# Fitting an antibody to an S4 domain protein

A binder at this site had to cover scattered leucines without stranding the polar groups between them: exposed glycine backbone, an asparagine, a histidine and charges of both signs. The target was an RNA-binding S4 domain-containing protein from an Acidobacteriota bacterium, and the binder was an antibody Fv. All structures and effects on binding were computed, and none was tested experimentally.

Target sequence: MRLDLYLKNTRLVKRRSSAKAAVLDGAVLVNGHPGKPGKEVRAGDLLLILEEDGAPVLIRVLREALRPVPKGKEGEFFAVEGGEK

Starting antibody: VH: EVQLQQFGAELVKPGASVKISCKASGYTYTSYVIDWVKQSHGKSLEWIGDILSNGSSTVYNQKFKGKATLTVDKSSSTAYMELRSLTSEDTAIYYCARRGLIDMDHWGQGTSVTVSS VL: DIVMTQSPSSLSVSAGEKVTMSCKSSQSVTLGRSGRRFLAWYQQKPGQPPKLLISGASTRYSGVPDRFTGSGSGTDFTLTISSVQAEDLAVYYCQNSATDPHTFGAGTKLELK

Predicted structure:
């Protein structure tokens, strides 16, 4: 599925227009490469989300998020990964 | 402590293949990208490609497509690069490196591949 | 492919002097309106693998002395060593990480008189 839609539906970047802008700003890396809004995201992919005012967030994609993810069910769609904070 | 272990030398004949290893320790292996970099004697560095450490994604520099094949073995935390159809142009030091956030923050010591008849 | 051009190819200075070296890319390695810079600097001492010095054009990697300063944007980048030490003898490489393939410059060799 599209990277920008995945980010929007999982609320990792809050909104689609904000998700697309974040991707175009180079704030989202897919498997270590700067992403593009239409980049295909699959289960097993590694997303690095660069925060302006916070620590980077490392995400493992677990499955597609074709609809907005219900609050509290985010852990079915992605896992927060990485080493020490 | 993050470590990437490579063996120091391989002597191979033209036309053969070689498979070099990069064993990782000291971090959660499956959460990172492994890069491979070629350095010819006295020359600049060339990025060969990378592989997601769970093995599900690889990206190659077009120059090395058909020459290099990247694989991983998650159970042993080991990345591999196979170089095929070796020629003298392939004589170089080959590094593996872990990509931290964006850039290669830990490097192996390199494997020297020498192609001679 | 983005070509990374480093200058000078080598330089020789006395300990304690300030050193500046240039890295120019054939295309911008800066993305988006925020100007996020995908430019790294590596140090390679004789007989050793490269070591990450600078990410994002100006962010020192953990443990890198503050005498190393990266700057620049767009296509023009600079690495400065404010007071060169003997242990700084190395080749310094810049790298594009904005687009594939991730290309390196040819390096700047730093020598001490």
């Amino acid at each position: 599925m599209r990277l920008d839609l995945y980010l929007k539906n999982t609320r990792l970047v809050k909104r689609r227009s904000s998700a697309k802008a974040a991707v175009l700003d180079g704030a989202v890396l897919v498997n270590g490469h700067p992403g593009k809004p239409g980049k295909e995201v699959r289960a097993g992919d590694l997303l690095l989300i660069l925060e302006e005012d916070g620590a980077p967030v490392l995400i493992r994609v677990l499955r597609e998020a074709l609809r907005p993810v219900p609050k509290g069910k985010e852990g079915e769609f992605f896992a927060v990964e990485g080493g020490e904070k | 402590e993050v470590q990437l272990q490579q063996f120091g030398a391989e002597l191979v004949k033209p036309g053969a293949s070689v498979k070099i290893s990069c064993k990782a320790s000291g971090y959660t292996y499956t959460s990172y990208v492994i890069d491979w970099v070629k350095q010819s004697h006295g020359k600049s560095l060339e990025w060969i490609g990378d592989i997601l450490s769970n093995g599900s994604s690889t990206v190659y520099n077009q120059k090395f497509k058909g020459k290099a094949t990247l694989t991983v073995d998650k159970s042993s935390s080991t990345a591999y690069m196979e170089l095929r159809s070796l020629t003298s142009e392939d004589t170089a030091i080959y590094y593996c490196a872990r990509r931290g956030l964006i850039d290669m923050d830990h490097w192996g010591q390199g494997t020297s591949v020498t192609v001679s008849s | 492919d983005i070509v990374m051009t480093q200058s000078p190819s080598s330089l020789s200075v006395s300990a304690g002097e300030k050193v500046t070296m240039s890295c120019k890319s054939s295309q911008s390695v800066t993305l988006g309106r925020s100007g996020r810079r995908f430019l790294a600097w590596y140090q390679q001492k004789p007989g050793q693998p490269p070591k990450l010095l600078i990410s994002g054009a100006s962010t020192r990697y953990s443990g890198v002395p503050d005498r190393f300063t990266g700057s620049g944007s767009g296509t023009d980048f600079t690495l400065t060593i404010s007071s060169v030490q003997a242990e700084d003898l190395a080749v310094y490489y810049c790298q594009n990480s904005a687009t594939d393939p991730h290309t390196f410059g040819a390096g700047t060799k730093l020598e001490l008189k």

Antibody residues carry HC or LC for the heavy or light chain, numbered sequentially along each; unprefixed residues belong to the target. Each design was made from, and compared with, the best so far, called the baseline.

## 1. HC S31D + LC S34V + LC D100S

HC S31 in CDR-H1 hydrogen-bonded to E81, LC S34 in CDR-L1 grazed D25, and LC D100 in CDR-L3 hydrogen-bonded to H33. This design was predicted to perform like the baseline, which stayed.

The aspartate formed a salt bridge with R60 but sat near E81, so attraction and repulsion may have cancelled. The valine rested against D25, and LC H102 took over the bond to H33.

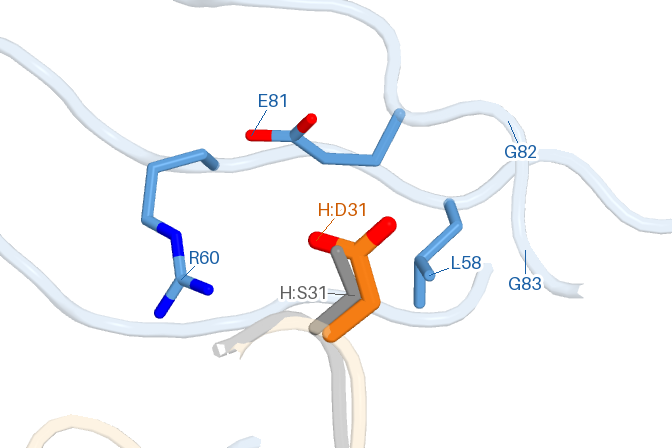
HC S31D beside L58, R60 and E81, with the old side chain gray, the new one orange and target residues blue. These views use one predicted model apiece and draw its polar contacts as dashes; some don't hold up in repeat predictions, and the text doesn't count them.

## 2. HC L101Q + LC L31I

HC L101 in CDR-H3 lay against L48 and P56, and LC L31 against G26 and P34. The pair appeared to improve predicted binding and became the baseline.

The glutamine kept only P56, while the isoleucine kept both partners. Its branched shape may have fitted better, but the contacts did not explain the gain.

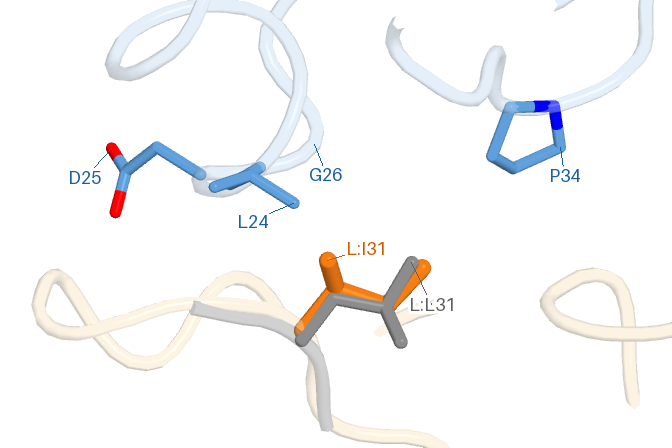
LC L31I near D25, G26 and P34.

## 3. HC S31R + LC R36K

HC S31 bonded to E81, and LC R36 lay across G26, A27 and L50. The resulting binder was expected to grip about as firmly as the baseline and was not kept.

The new arginine paired with E81 and the lysine with D25. However, the lysine also approached R16 and HC I102 left L29, possibly offsetting both salt bridges.

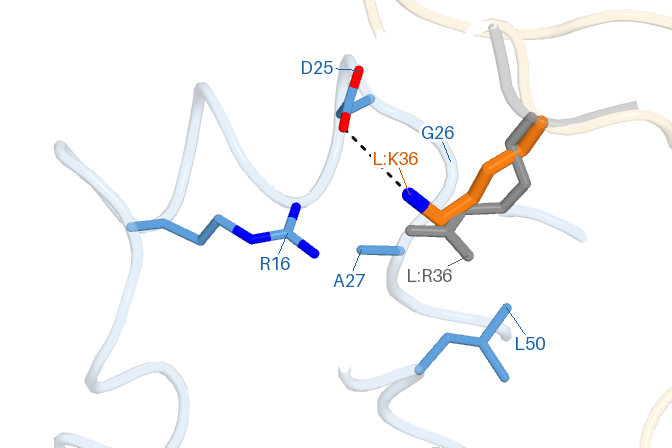
LC R36K among R16, D25, G26, A27 and L50.

## 4. LC I31T + LC R33N + LC S34V

In CDR-L1, LC I31 covered G26 and P34, the LC R33 backbone bonded to D25, and LC S34 now bonded to D25 through both backbone and side chain. Introduced into the baseline, these mutations loosened predicted binding.

The asparagine preserved the backbone bond, but the threonine lost P34 and the valine made no hydrogen bonds. Either loss could have mattered.

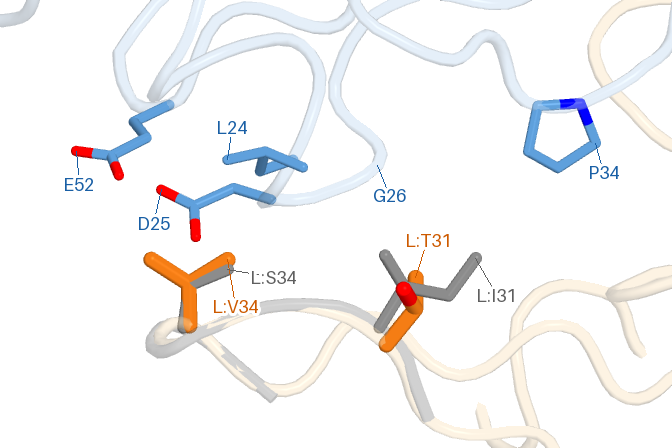
LC I31T + LC S34V near D25, G26 and P34.

## 5. HC D50N + HC L52H

In CDR-H2, HC D50 lay against H33 and hydrogen-bonded to it, while HC L52 touched N31 and L46. The design fell far below the baseline in the predictions.

The asparagine still bonded to H33, and the histidine reached the G44 backbone. Yet HC T30 lost its bond to R60 and HC R99 its bond to G32, suggesting that the pair disturbed neighbouring loops.

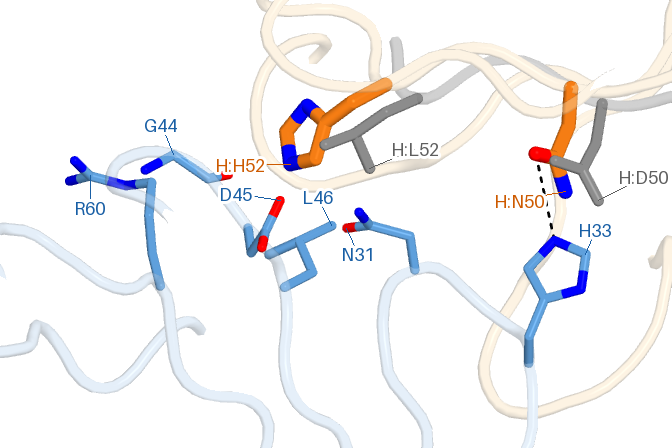
HC L52H + HC D50N near N31, H33, G44 and L46.

## 6. HC L52V + LC I31R + LC F38I

HC L52 touched N31 and L46, LC I31 touched G26 and P34, and LC F38 spanned G26, L29 and P34. The mutations appeared to impair modelled binding severely.

The pose shifted. The arginine gained a bond to the G26 backbone, but the valine lost L46 and the new isoleucine merely brushed L50. Shrinking two hydrophobic side chains probably removed support for the original orientation.

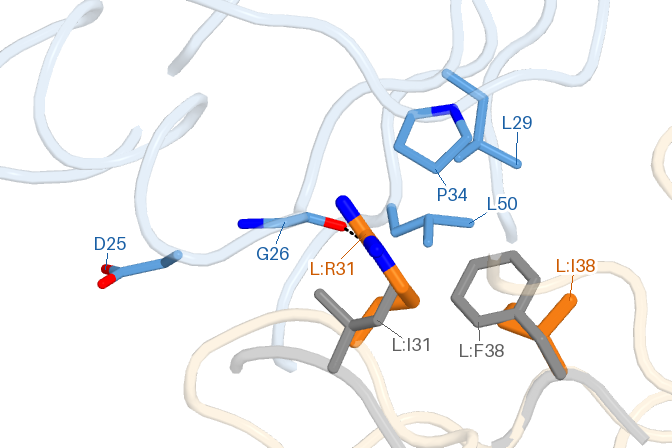
LC I31R + LC F38I near G26, L29, P34 and L50, with the old binder laid onto the new pose.

## 7. HC V33Y + LC H102L

HC V33 sat against N31, while LC H102 in CDR-L3 skimmed G32 and H33. This gave a binder predicted to grip far less firmly than the baseline.

The leucine made no lasting contact. The tyrosine reached L46 and bonded to the G32 backbone, but HC L52, HC I102 and LC F38 each lost a contact. The ring may have been too bulky for this central position.

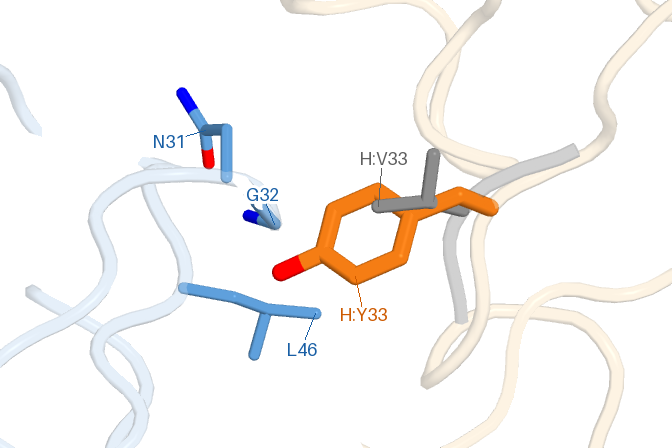
HC V33Y against N31, G32 and L46.

## 8. HC R99N + LC I31Y

HC R99 in CDR-H3 bonded to the G32 backbone, and LC I31 covered G26 and P34. Built into the baseline, the pair weakened computed binding.

The asparagine, presumably too short, lost hold of the target. The tyrosine added contact with D25, but LC S34 traded a bond to that side chain for one to its backbone, and HC I102 left L29.

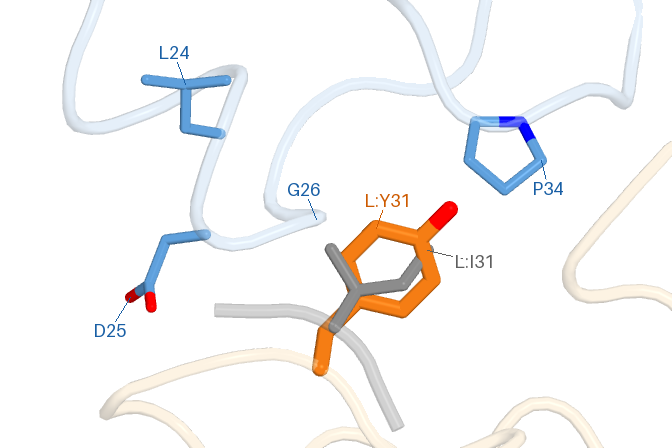
LC I31Y near D25, G26 and P34.

## 9. HC S56I + LC H102L

HC S56 in CDR-H2 hardly reached G44, and LC H102 only skimmed G32 and H33. The design was predicted to outperform the baseline and replaced it.

The isoleucine settled against G44, and its backbone bonded to R42. Glycine leaves room for a larger neighbour, making this a plausible source of the gain, although neither mutation was tried alone. The leucine again made no lasting contact; its presence here pointed to HC V33Y as the problem in design 7.

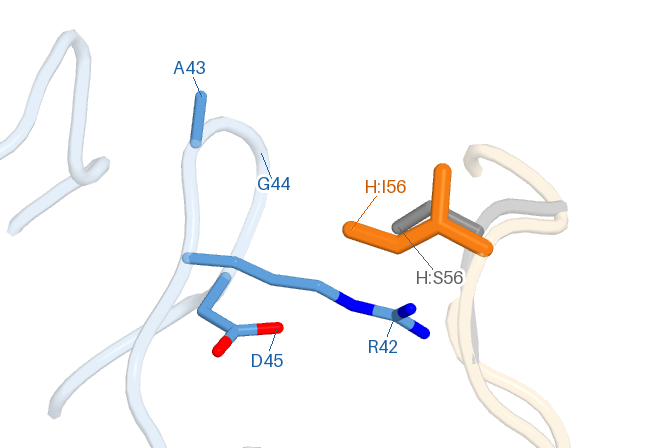
HC S56I beside R42, A43 and G44.

## 10. HC S31K + HC Q101K

HC S31 bonded to E81, and HC Q101 touched P56. The pair appeared to leave predicted binding unchanged, so the baseline stood.

HC K31 formed a salt bridge with E84, and HC K101 kept P56. For the third time, a charge at HC position 31 found a partner without net benefit, perhaps because water competes well for such pairs.

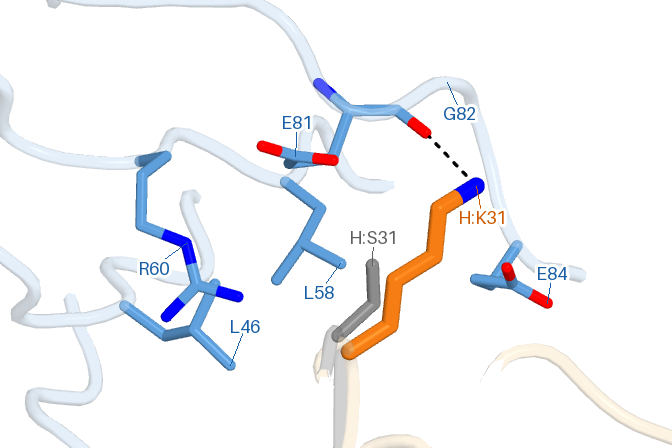
HC S31K near L58, E81 and E84.

## 11. HC Y32P + LC F38K

HC Y32 in CDR-H1 bonded to the E84 backbone, and LC F38 covered G26, L29 and P34. The resulting binder had a much weaker predicted grip than the baseline.

The proline lost that bond, the lysine only grazed L29, and HC I102 slipped off L29 too. As in design 6, removing the phenyl ring probably left this nonpolar patch poorly covered, though the proline may also have distorted its loop.

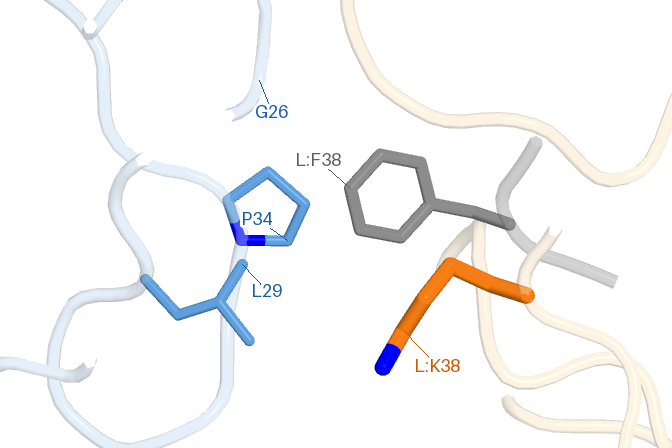
LC F38K facing G26, L29 and P34.

## 12. HC Y32A + HC S57V

HC Y32 bonded to the E84 backbone, and HC S57 in CDR-H2 to N31. Placed in the baseline, the mutations loosened modelled binding.

Both replacements lacked a hydroxyl and made only glancing contacts, so the two missing hydrogen bonds were the likely cost.

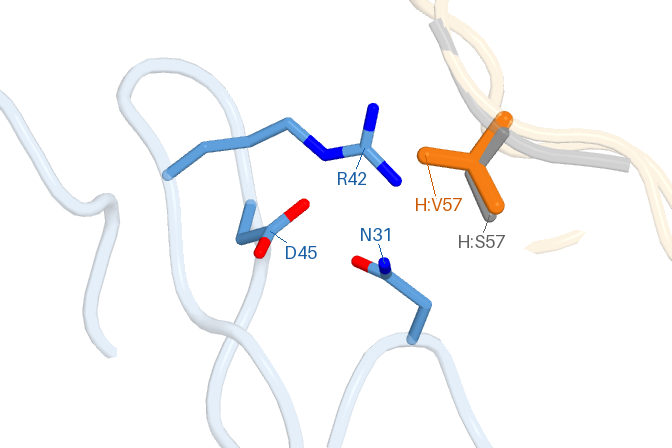
HC S57V near N31, R42 and D45.

## 13. HC Y32K + HC D50S

HC Y32 held the E84 backbone, and HC D50 held H33. The design was predicted to underperform the baseline.

The lysine lay against E84 without a salt bridge, and the serine scarcely reached H33. New contacts to E84 from HC Y27 and HC T28 apparently could not make up for the lost bonds.

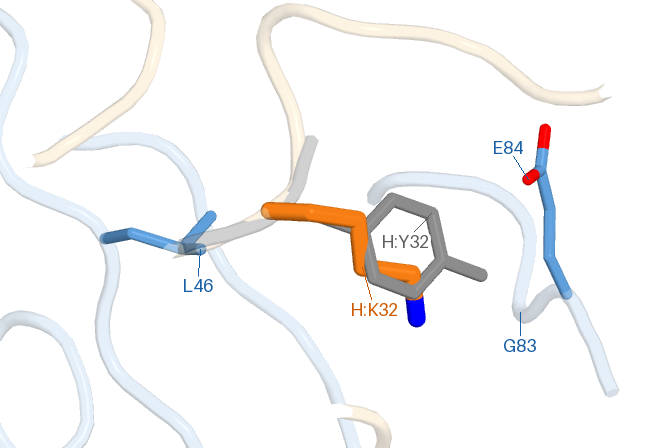
HC Y32K near L46, G83 and E84.

## 14. HC Y27F + HC R98H

HC Y27 in CDR-H1 had no lasting target contact, while HC R98 in CDR-H3 formed a salt bridge with E84. The pair appeared to have no real effect on predicted binding and was not retained.

Neither new residue engaged the target. HC T30 switched from R60 to E81, displacing the HC S31 bond. The salt bridge seemed dispensable, perhaps because the target's acidic tail could rearrange.

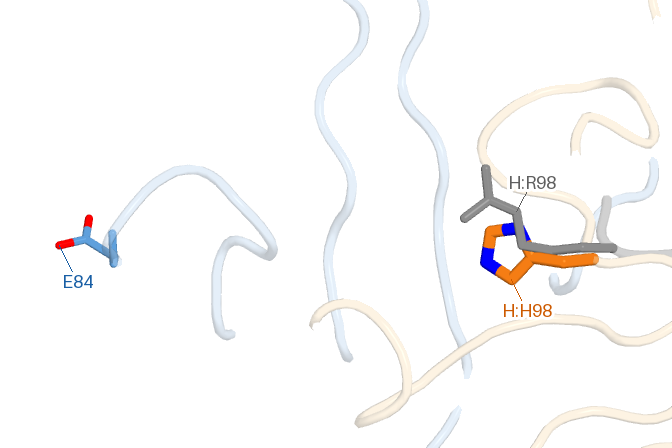
HC R98H near E84.

## 15. LC S34D + LC S97D

LC S34 bonded to D25 through backbone and side chain, and LC S97 in CDR-L3 brushed P34. This yielded a binder expected to hold far less firmly than the baseline.

LC D34 lost those bonds and sat close to D25 and E52, while LC R36 lost its bond to the D25 backbone. Repulsion was the likely cause, though LC D97, still brushing P34, may have contributed.

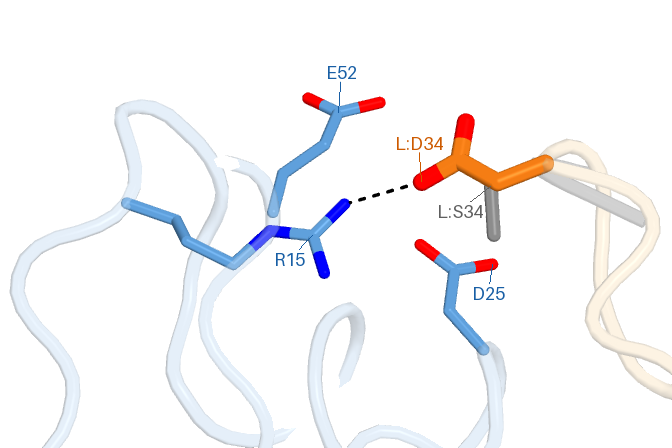
LC S34D near R15, D25 and E52.

## 16. HC D50E + HC G100M + LC G32P

HC D50 bonded to H33, HC G100 in CDR-H3 made no lasting contact, and LC G32 grazed L24 and D25. Engineered into the baseline, the mutations greatly loosened predicted binding.

The glutamate kept H33, the methionine reached L58, and the proline made no stable contact. However, HC W47 and HC V59 both lost H33. The longer acid may have pushed it away, and replacing two glycines may have strained the loops.

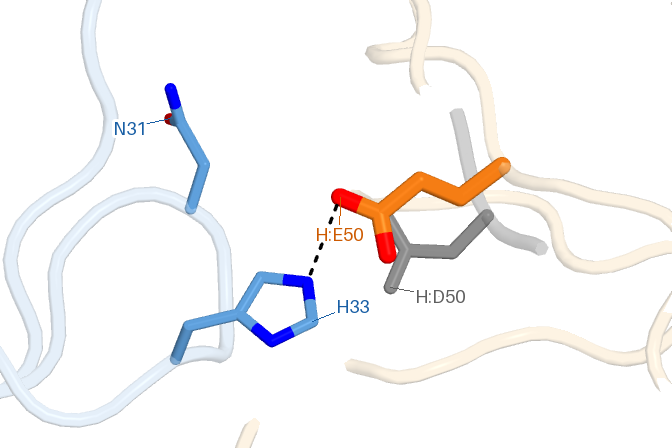
HC D50E beside N31 and H33.

## 17. HC Y27I + HC L52F + LC R33Y

HC Y27 had no lasting contact, HC L52 touched N31 and L46, and the LC R33 backbone bonded to D25. The design fell far short of the baseline in predicted binding.

The isoleucine brushed E84, and both new rings added contacts, the phenylalanine to D45 and the tyrosine to D25. But HC T30 lost R60, HC I102 lost L29 and LC F38 lost G26. Extra bulk may have kept the surfaces from seating together.

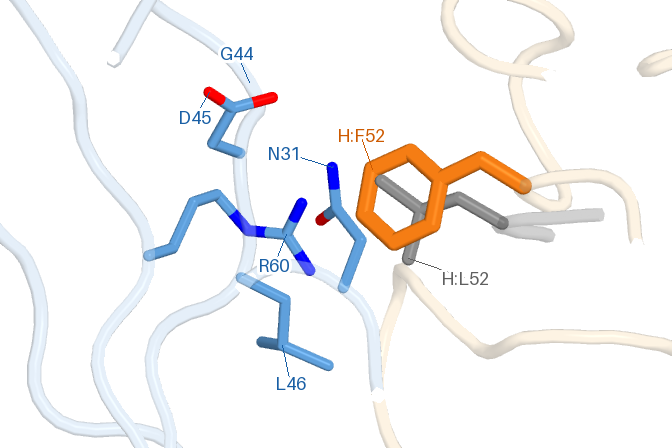
HC L52F among N31, D45 and L46.

## 18. HC Y29F + HC Q101L + LC P101T

HC Q101 touched P56, while HC Y29 in CDR-H1 and LC P101 in CDR-L3 had no lasting target contact. The mutations appeared to improve predicted binding and were kept.

The restored leucine regained L48 alongside P56, a sensible hydrophobic match. The other two residues remained off the target but could have reshaped their loops. This reversal hinted that LC L31I had driven the gain in design 2, without establishing it.

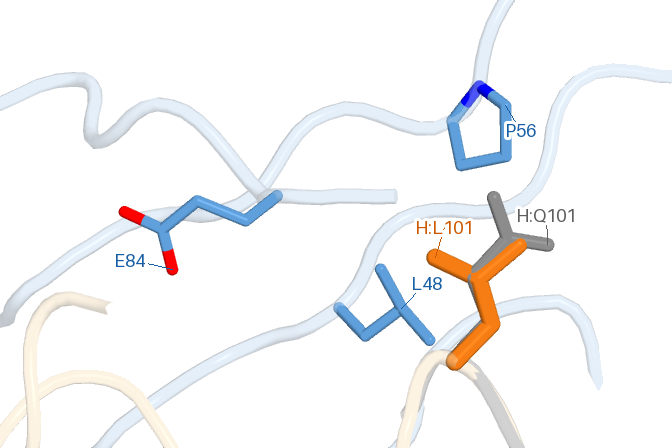
HC Q101L near L48 and P56.

## The final antibody

Design 18 was the best overall, with a confidently modelled interface and far better predicted binding than the start. It carried HC Y29F + HC S56I + LC L31I + LC P101T + LC H102L.

Final sequence: VH: EVQLQQFGAELVKPGASVKISCKASGYTFTSYVIDWVKQSHGKSLEWIGDILSNGISTVYNQKFKGKATLTVDKSSSTAYMELRSLTSEDTAIYYCARRGLIDMDHWGQGTSVTVSS VL: DIVMTQSPSSLSVSAGEKVTMSCKSSQSVTIGRSGRRFLAWYQQKPGQPPKLLISGASTRYSGVPDRFTGSGSGTDFTLTISSVQAEDLAVYYCQNSATDTLTFGAGTKLELK

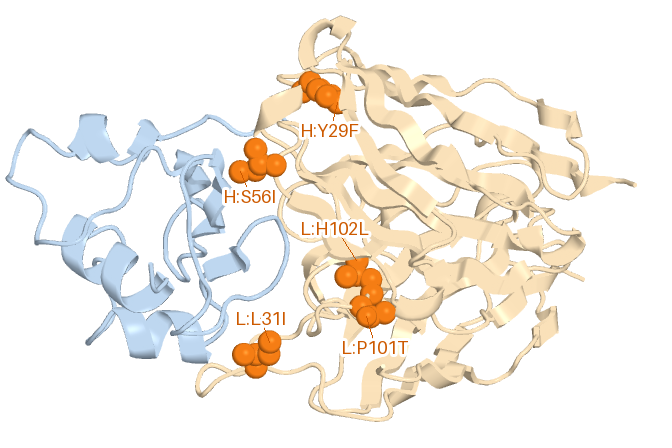
The final complex, with the target pale blue, the binder pale orange and side chains that differ from the start as orange spheres.

## What the target wants

The predictions favored closely fitted hydrophobic side chains: LC F38 over G26, L29 and P34, LC I31 beside it, HC I102 on L29, HC L101 on L48 and P56, HC L52 on L46, HC I56 on G44 and a compact HC V33 on N31.

They also favored keeping particular hydrogen bonds: HC D50 to H33, which was flanked by HC W47 and HC V59; LC S34 to D25; and HC R99 and HC Y32 to the backbones of G32 and E84. Added salt bridges brought no net predicted gain.

The changes to avoid were an acid near D25 and E52, a large ring at HC position 33, resizing HC L52 and removing the LC F38 ring. Because every mutation came with others, these preferences remained inferences, best supported where several replacements pointed the same way.